The starting design is an 86-residue minibinder with three helices. Its first helix lies across strands and a helix of the target, its second meets the target's N-terminal loop, and its third rests against the target's helical surface. The target is the pyridinium-3,5-bisthiocarboxylic acid mononucleotide nickel insertion protein from Paenibacillaceae.

Starting design: GFRAFFSIAFDFLLYAEGYFEENDVDPELRRYQRRFNRYYNRASETLVAYRDGRASDDELADAVDDLRDAYDDFRRLLAERIRARR

Target sequence: MTFDHRVEHVDDDMLLLQANIDDMNPEFCSYVSDLLFAEGANDVYWIPIIMKKGRPGVMLNVLVHESAVQRMEDVIFRETTTLGLRYLHASVHRLGREFHAVDTPWGTIQVKAGFHQGKLVQFAPEFKECEAAAKMHGIALKQVYDEVRRAFLDSRERRN

Co-folded model of the target and the binder:
């Protein structure tokens, strides 16, 4: 049995680390997030919460593979005010993912495509490439999007 | 296993691209990103070849080890630069 991370799969050895924090300077949130991502977090997000005695705070959430947990702990205890973490086991279902170059009158644009059970279920043009094409050629961004979507779908029909 | 590592490396590749869009980065950090991207692409190609019976266990293991080294080097430098920003 061979593994290909771009094919639809479930990652089972994931943890969600959580910390409740009511005394951190909110200017630090993006700095802490950047460090956690750099150290191997798969996802980082902050949920506003109300803590005991009615104190407003935030709950830090870090999704990470178990092999990188210690690096997350080191960042969290160094860079936040929390005195502890809790851990939840997580399974992460990832769609199959493909990237396709699509030619338009305004240039080649990448399309991200997502597959569930072998079927295309989502696709989206790369935003920055569409934005650059729109600016360079003086056309509406949505016109670029419409053309990329049309060209991508047409290319799939020809491969039938 | 290497299975989870490919997912970690891919998520990190995407994070780093977004970080470089939003922040000024020095040439050394860009060189580390380019090296990491090269080893990621080579390891991904080797994985496909391995699945198809065109690459050996040793070839895949070597490609994954090289990717791990490039990942660790880039990750450490990026974290250092993020800390220095403060």
């Amino acid at each position: 049995m061979t593994f290909d991370h771009r094919v639809e799969h479930v990652d089972d050895d994931m943890l969600l680390l959580q910390a409740n924090i009511d005394d951190m300077n909110p200017e630090f949130c993006s700095y802490v997030s950047d460090l956690l991502f750099a150290e191997g977090a798969n996802d980082v997000y902050w949920i506003p919460i109300i803590m005991k005695k009615g104190r407003p705070g935030v709950m830090l959430n870090v999704l990470v593979h178990e092999s990188a947990v210690q690096r997350m702990e080191d960042v969290i205890f160094r860079e936040t005010t929390t005195l502890g973490l809790r851990y939840l086991h997580a399974s992460v279902h990832r769609l199959g993912r493909e990237f396709h170059a699509v030619d338009t009158p305004w240039g080649t644009i990448q399309v991200k495509a997502g597959f569930h059970q072998g079927k295309l279920v989502q696709f989206a043009p790369e935003f920055k490439e569409c934005e650059a094409a729109a600016k360079m050629h003086g056309i509406a961004l949505k016109q670029v999007y419409d053309e990329v979507r049309r060209a991508f779908l047409d290319s799939r029909e020809r491969r039938n | 296993g290497f299975r989870a590592f490919f997912s970690i490396a891919f998520d990190f590749l995407l994070y780093a691209e977004g970080y470089f869009e939003e922040n000024d980065v020095d040439p050394e950090l860009r060189r580390y990103q380019r090296r990491f991207n090269r080893y990621y692409n080579r390891a991904s190609e080797t994985l496909v070849a391995y699945r198809d019976g065109r690459a050996s266990d040793d070839e895949l293991a070597d490609a994954v080890d090289d990717l791990r080294d490039a990942y660790d080097d880039f990750r450490r430098l990026l974290a250092e630069r993020i800390r220095a920003r403060r």

Every structure here is predicted, and every effect comes from comparing computed interfaces rather than from measurement. Each step edits the working design, the best one so far, and is judged against it.

## Step 1

What verdict would you give arginine 3 to serine, leucine 47 to tyrosine and arginine 75 to tyrosine?

Result: Unfavourable; predicted binding drops sharply. Binder Arg3 and Leu47 originally rest on target Phe3, while Arg75 forms a salt bridge with target Glu39. The variant cannot be placed reliably, so its contacts are unknown and no single edit takes the blame.

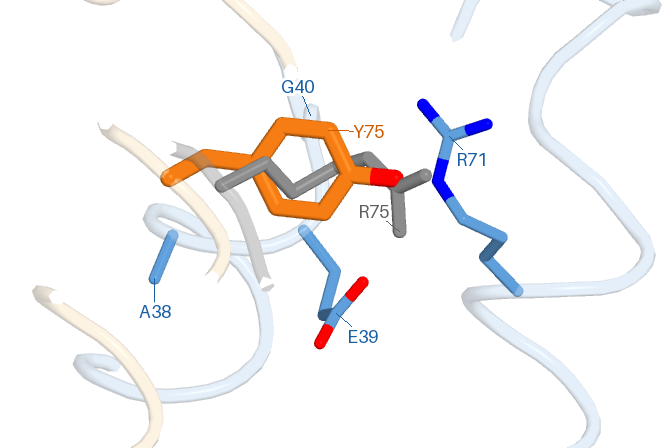
Arginine 75 to tyrosine, with the old side chain gray, the new one orange, and target Ala38, Glu39 and Arg71 blue. Dashes in these pictures mark polar contacts in a single prediction; the description keeps to bonds found in a majority of the models.

## Step 2

If we introduce arginine 75 to lysine, should we expect the binder to improve?

Result: No, expect a steep decline. Lysine keeps the positive charge, yet the predicted pose becomes uncertain. This suggests that arginine's reach and broad guanidinium group matter for meeting target Ala38 and Glu39.

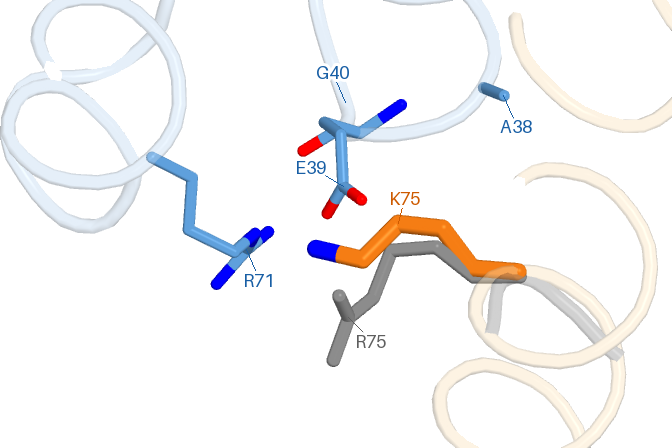
Arginine 75 to lysine, overlaid on the earlier pose beside target Ala38, Glu39 and Arg71.

## Step 3

Do aspartate 11 to threonine, arginine 51 to lysine and isoleucine 82 to tyrosine hurt or help?

Result: They hurt predicted binding badly. Binder Asp11 starts out bonded to target Asn42 and Arg94, Arg51 touches target Thr2, and Ile82 nestles against target Tyr31, Asp34 and Leu35. Lost polar bonds or crowding by tyrosine could be responsible, but there is no dependable new pose to check.

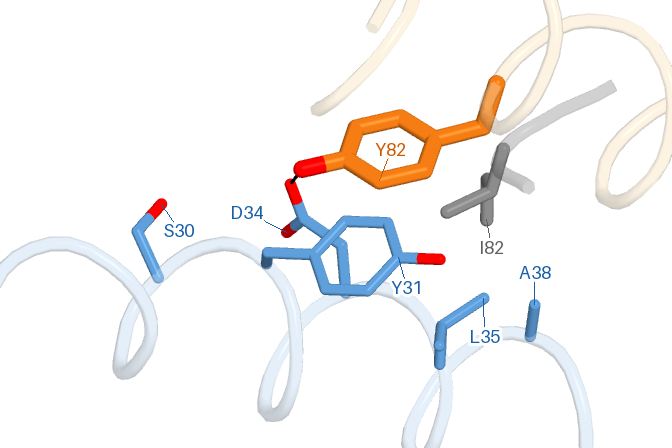
Isoleucine 82 to tyrosine near target Tyr31, Asp34 and Leu35.

## Step 4

What is the impact of alanine 4 to glycine, phenylalanine 6 to tryptophan and arginine 75 to lysine?

Result: Predicted binding strength decreases. Before the edits, binder Ala4 sits against target His65 and Phe6 grazes target Phe3; afterwards the pose is unclear. Lys75, harmful alone, is a plausible cause. The starting design remains the working design.

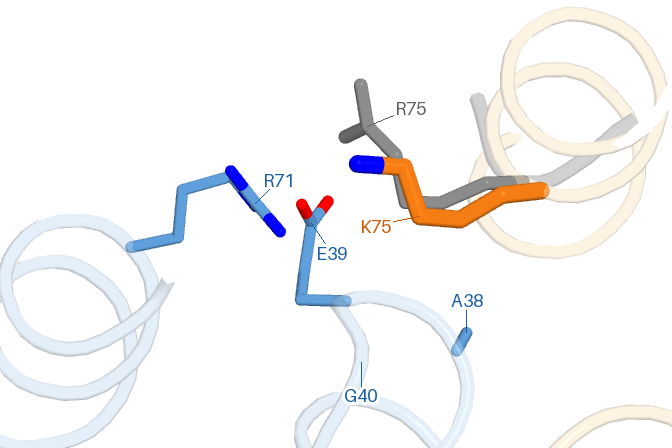
Arginine 75 to lysine near target Ala38, Glu39 and Arg71.

## Step 5

Would serine 7 to aspartate and tyrosine 15 to phenylalanine make binding worse or better?

Result: Better, as modelled, and both edits are kept. Binder Ser7 hydrogen-bonds to target His9 and Asp11. Asp7 keeps the His9 bond and adds a salt bridge to target Arg94, which may outweigh the like charge of the target's Asp11 nearby.

Without the hydroxyl, binder Phe15 gives up a hydrogen bond to target Asp34 but lies against Asp34, Phe37 and Ala38. Either edit, or both, could supply the gain.

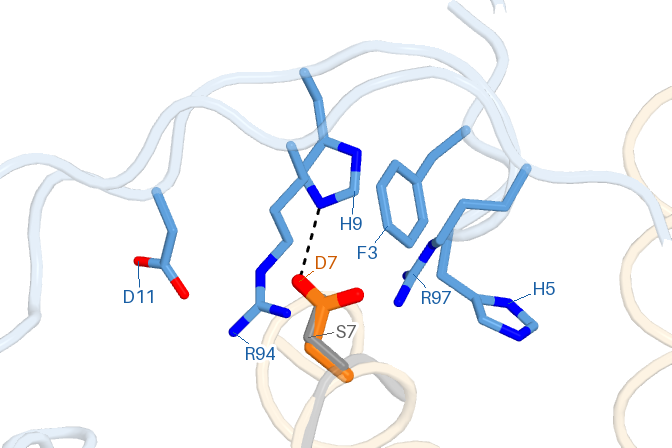
Serine 7 to aspartate among target His9, Asp11, Arg94 and Arg97.

## Step 6

How would you judge leucine 47 to glutamine, isoleucine 82 to leucine and arginine 83 to tyrosine?

Result: Unfavourable; computed binding goes down. Binder Gln47 gains a hydrogen bond to the backbone of target Phe3, and Tyr83 gains one to target Arg78. However, Leu82 misses target Tyr31, and the salt bridge that Arg83 makes with target Glu39 in the working design disappears. Binder Phe15 also loses packing. These losses seem to outweigh the new bonds.

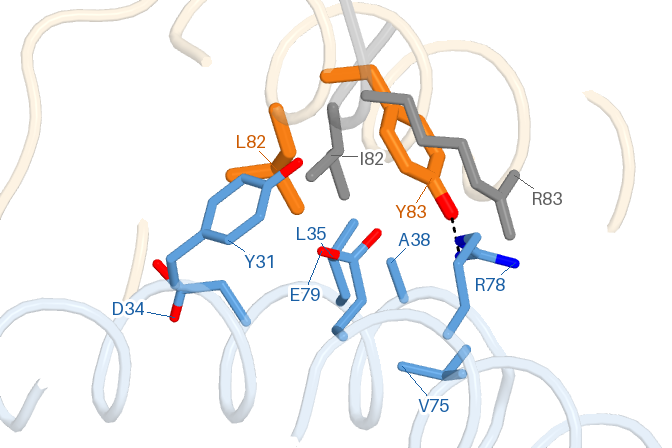
Arginine 83 to tyrosine and isoleucine 82 to leucine beside target Tyr31, Leu35 and Arg78.

## Step 7

Should we expect glycine 1 to aspartate to improve the binder?

Result: No, expect no meaningful change. Neither residue makes lasting contact with the target from this end of the chain, and the edit is set aside.

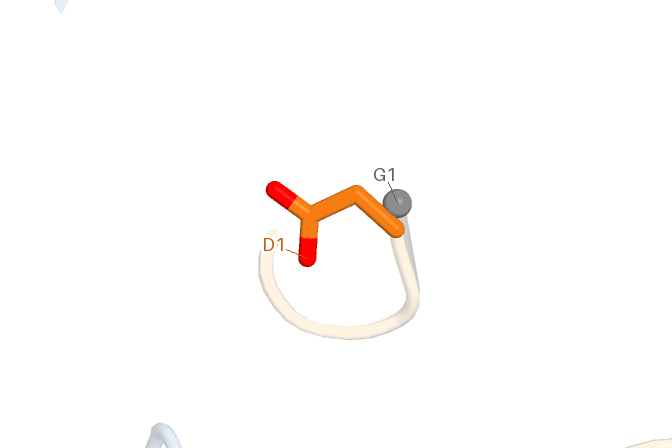
Glycine 1 to aspartate, with no target residue near enough to draw.

## Step 8

Does changing the binder's aspartate 11 to asparagine hurt or help?

Result: It helps predicted binding greatly and is carried forward. The aspartate has a hydrogen bond to target Asn42 and a salt bridge to target Arg94. Asn11 instead hydrogen-bonds to the backbone of target Ala41 and Asn42 and fits against Asn42. An amide can both donate and accept hydrogen bonds, which probably suits this backbone better than a carboxylate does. Binder Phe2 also gains contact with target Phe3.

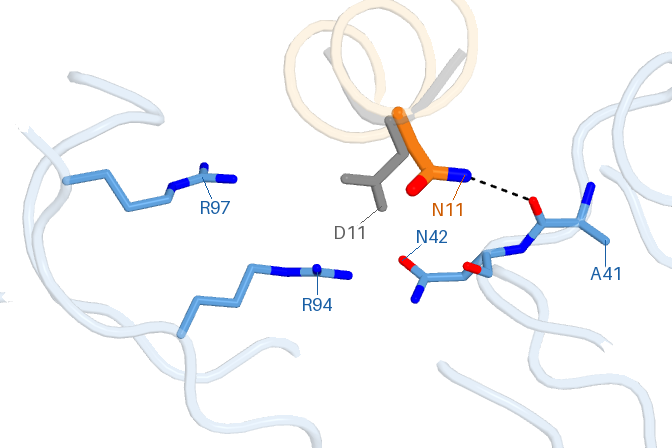
Aspartate 11 to asparagine near target Ala41, Asn42 and Arg94.

## Step 9

How does returning aspartate 7 to serine affect binding strength?

Result: Predicted strength falls steeply, so Asp7 stays. In the working design it pairs with both target Arg94 and Arg97 and bonds to target His9, whereas serine only brushes the surface. Binder Asn11 loses its backbone bonds too, suggesting that Asp7 helps hold the first helix in position.

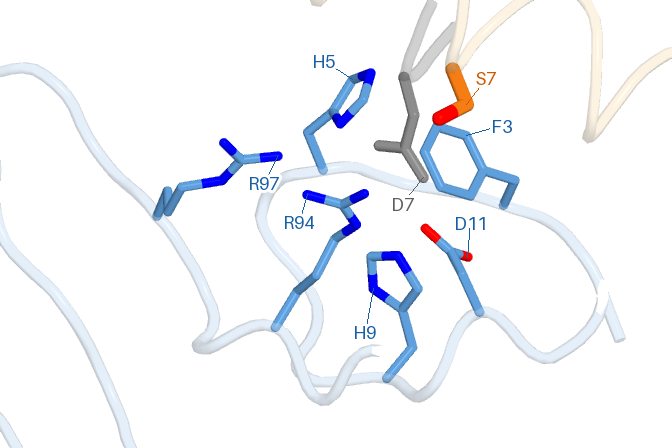
Aspartate 7 to serine among target His9, Arg94 and Arg97.

## Step 10

Would glycine 1 to aspartate, arginine 3 to methionine and isoleucine 8 to methionine make binding worse or better?

Result: Better in the prediction, and all three join the working design. Binder Arg3 touches target Phe3, His5 and His9, while Met3 lies against target Arg6 and His9. Position 8 trades target His65 for Gly40. Elsewhere, binder Arg51 reaches target Val7, and Phe2 and Leu47 leave target Phe3.

The flexible, uncharged methionines may fit this surface more easily. Asp1 was neutral alone, so they are the likelier contributors, though neither is tested separately.

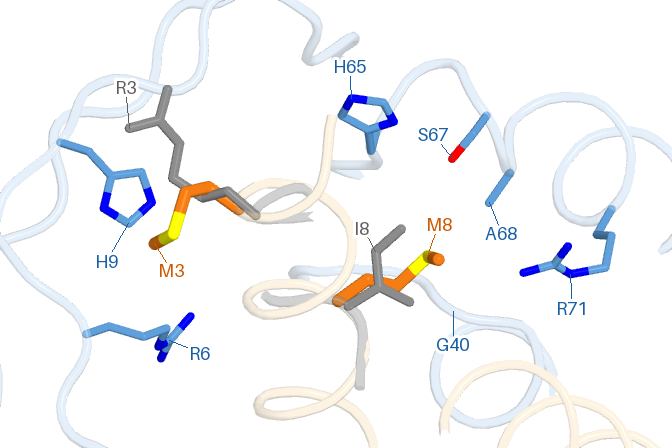
Arginine 3 to methionine and isoleucine 8 to methionine near target Arg6, His9, Gly40 and His65.

## Step 11

What is your verdict on methionine 8 to lysine, isoleucine 82 to valine and arginine 86 to tyrosine?

Result: Strongly unfavourable; modelled binding goes far down. Binder Lys8 loses the contact with target Gly40 and brings a positive charge near target Arg71, while binder Asn11 loses its backbone bonds. Val82 and Tyr86 keep their predecessors' partners, so repulsion at position 8 is the leading, though unproven, explanation.

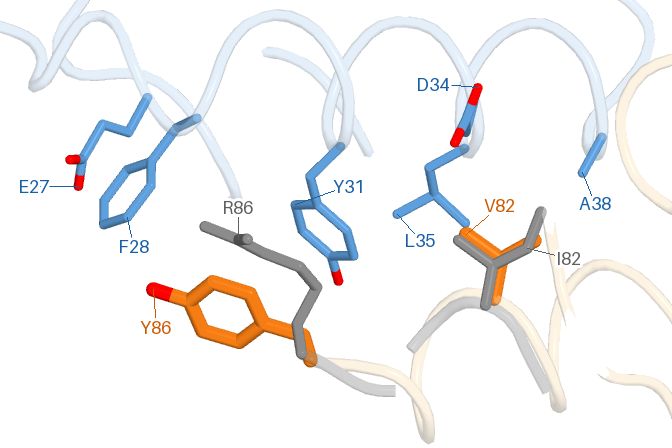
Isoleucine 82 to valine and arginine 86 to tyrosine beside target Phe28, Tyr31 and Leu35.

## Step 12

If we introduce serine 44 to leucine, should the binder improve?

Result: No, expect about the same binding. Both side chains only skim the target's N-terminal loop around His5, so leucine probably buries little extra surface. Ser44 stays.

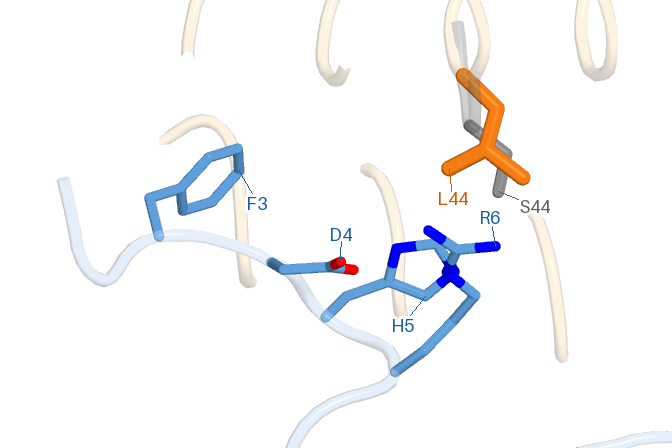
Serine 44 to leucine near target Phe3, Asp4, His5 and Arg6.

## Step 13

Does leucine 47 to serine hurt or help?

Result: Neither; predicted binding is flat. Binder Leu47 has had no stable target partner since step 10, and serine finds none either. The working design keeps leucine.

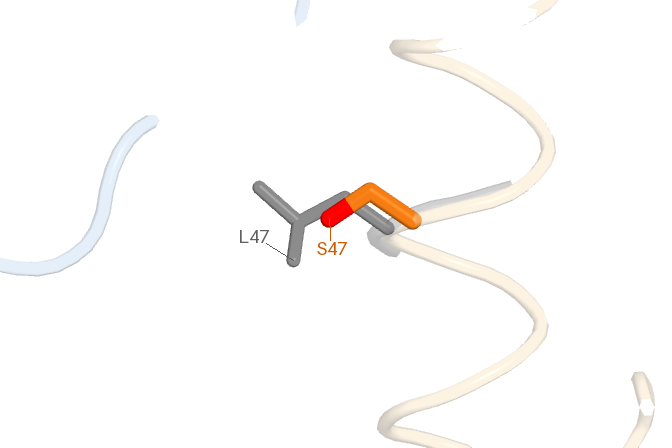
Leucine 47 to serine, with no target residue close enough to show.

## Step 14

What is the impact of phenylalanine 12 to alanine, phenylalanine 15 to tyrosine and arginine 83 to asparagine?

Result: Computed binding strength decreases greatly. The short binder Ala12 loses the ring's contact with target Ala38. Tyr15 hydrogen-bonds to target Asp34 but also leaves Ala38. Asn83 bonds to target Tyr31, giving up Leu35 and the Glu39 salt bridge. As in step 6, new hydrogen bonds appear to be poor compensation for lost packing and charge pairing. None of these edits is kept.

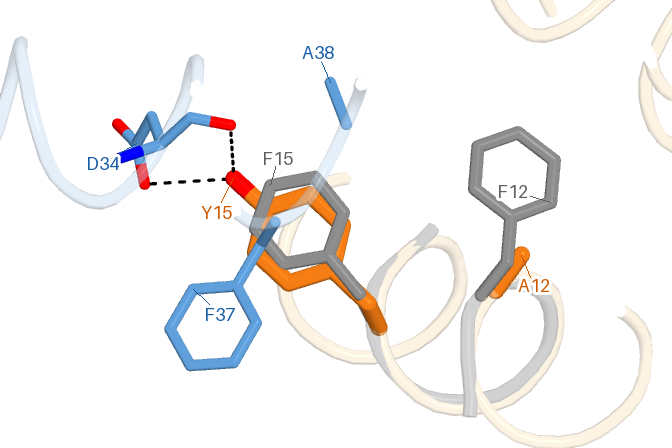
Phenylalanine 15 to tyrosine and phenylalanine 12 to alanine beside target Asp34, Phe37 and Ala38.

## Step 15

Would serine 44 to leucine with valine 48 to glutamate make binding worse or better?

Result: Neither, according to the prediction. Binder Leu44 now rests on target Asp4, which serine only grazes, and position 48 still just brushes target His5. Binder Met8 loses target Gly40. These small shifts may cancel, and the edits are left out.

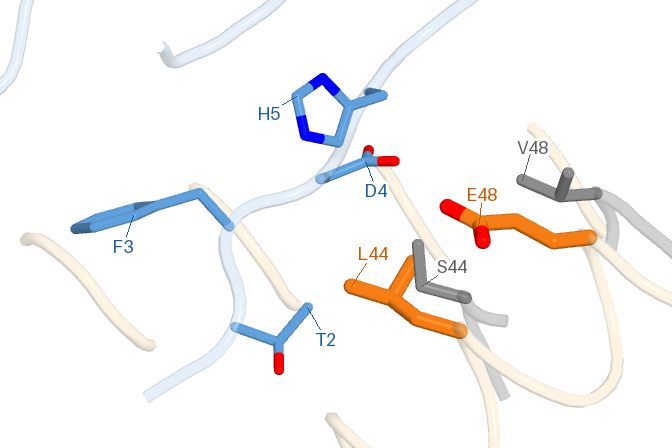
Serine 44 to leucine and valine 48 to glutamate near target Phe3, Asp4 and His5.

## What the target asks of a binder

The best design is the one from step 10, predicted to bind far better than the start and with a confidently modelled interface. It carries Asp1, Met3, Asp7, Met8, Asn11 and Phe15.

Final design: DFMAFFDMAFNFLLFAEGYFEENDVDPELRRYQRRFNRYYNRASETLVAYRDGRASDDELADAVDDLRDAYDDFRRLLAERIRARR

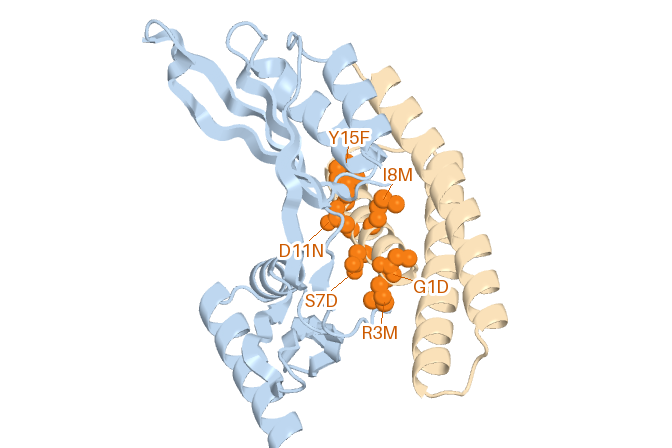
The final complex, with the target pale blue, the binder pale orange and side chains that differ from the start as orange spheres.

On the binder's first helix, the predictions favour aspartate at 7, facing target Arg6, His9 and Arg94, and asparagine at 11, bonding to the backbone of target Ala41 and Asn42. Single edits support both. Combined edits point less firmly to methionines at 3 and 8, and to phenylalanines at 12 and 15 around target Ala38.

On the third helix, they favour arginine at 75 against target Glu39, where lysine is no substitute. Isoleucine at 82 and arginine at 83, both against target Leu35, also look worth keeping, although neither is tested alone.

The predictions argue against a positive charge at binder position 8 and against trading packing or the Glu39 salt bridges for new hydrogen bonds. The edits tried at binder positions 1, 44, 47 and 48 show no benefit of their own.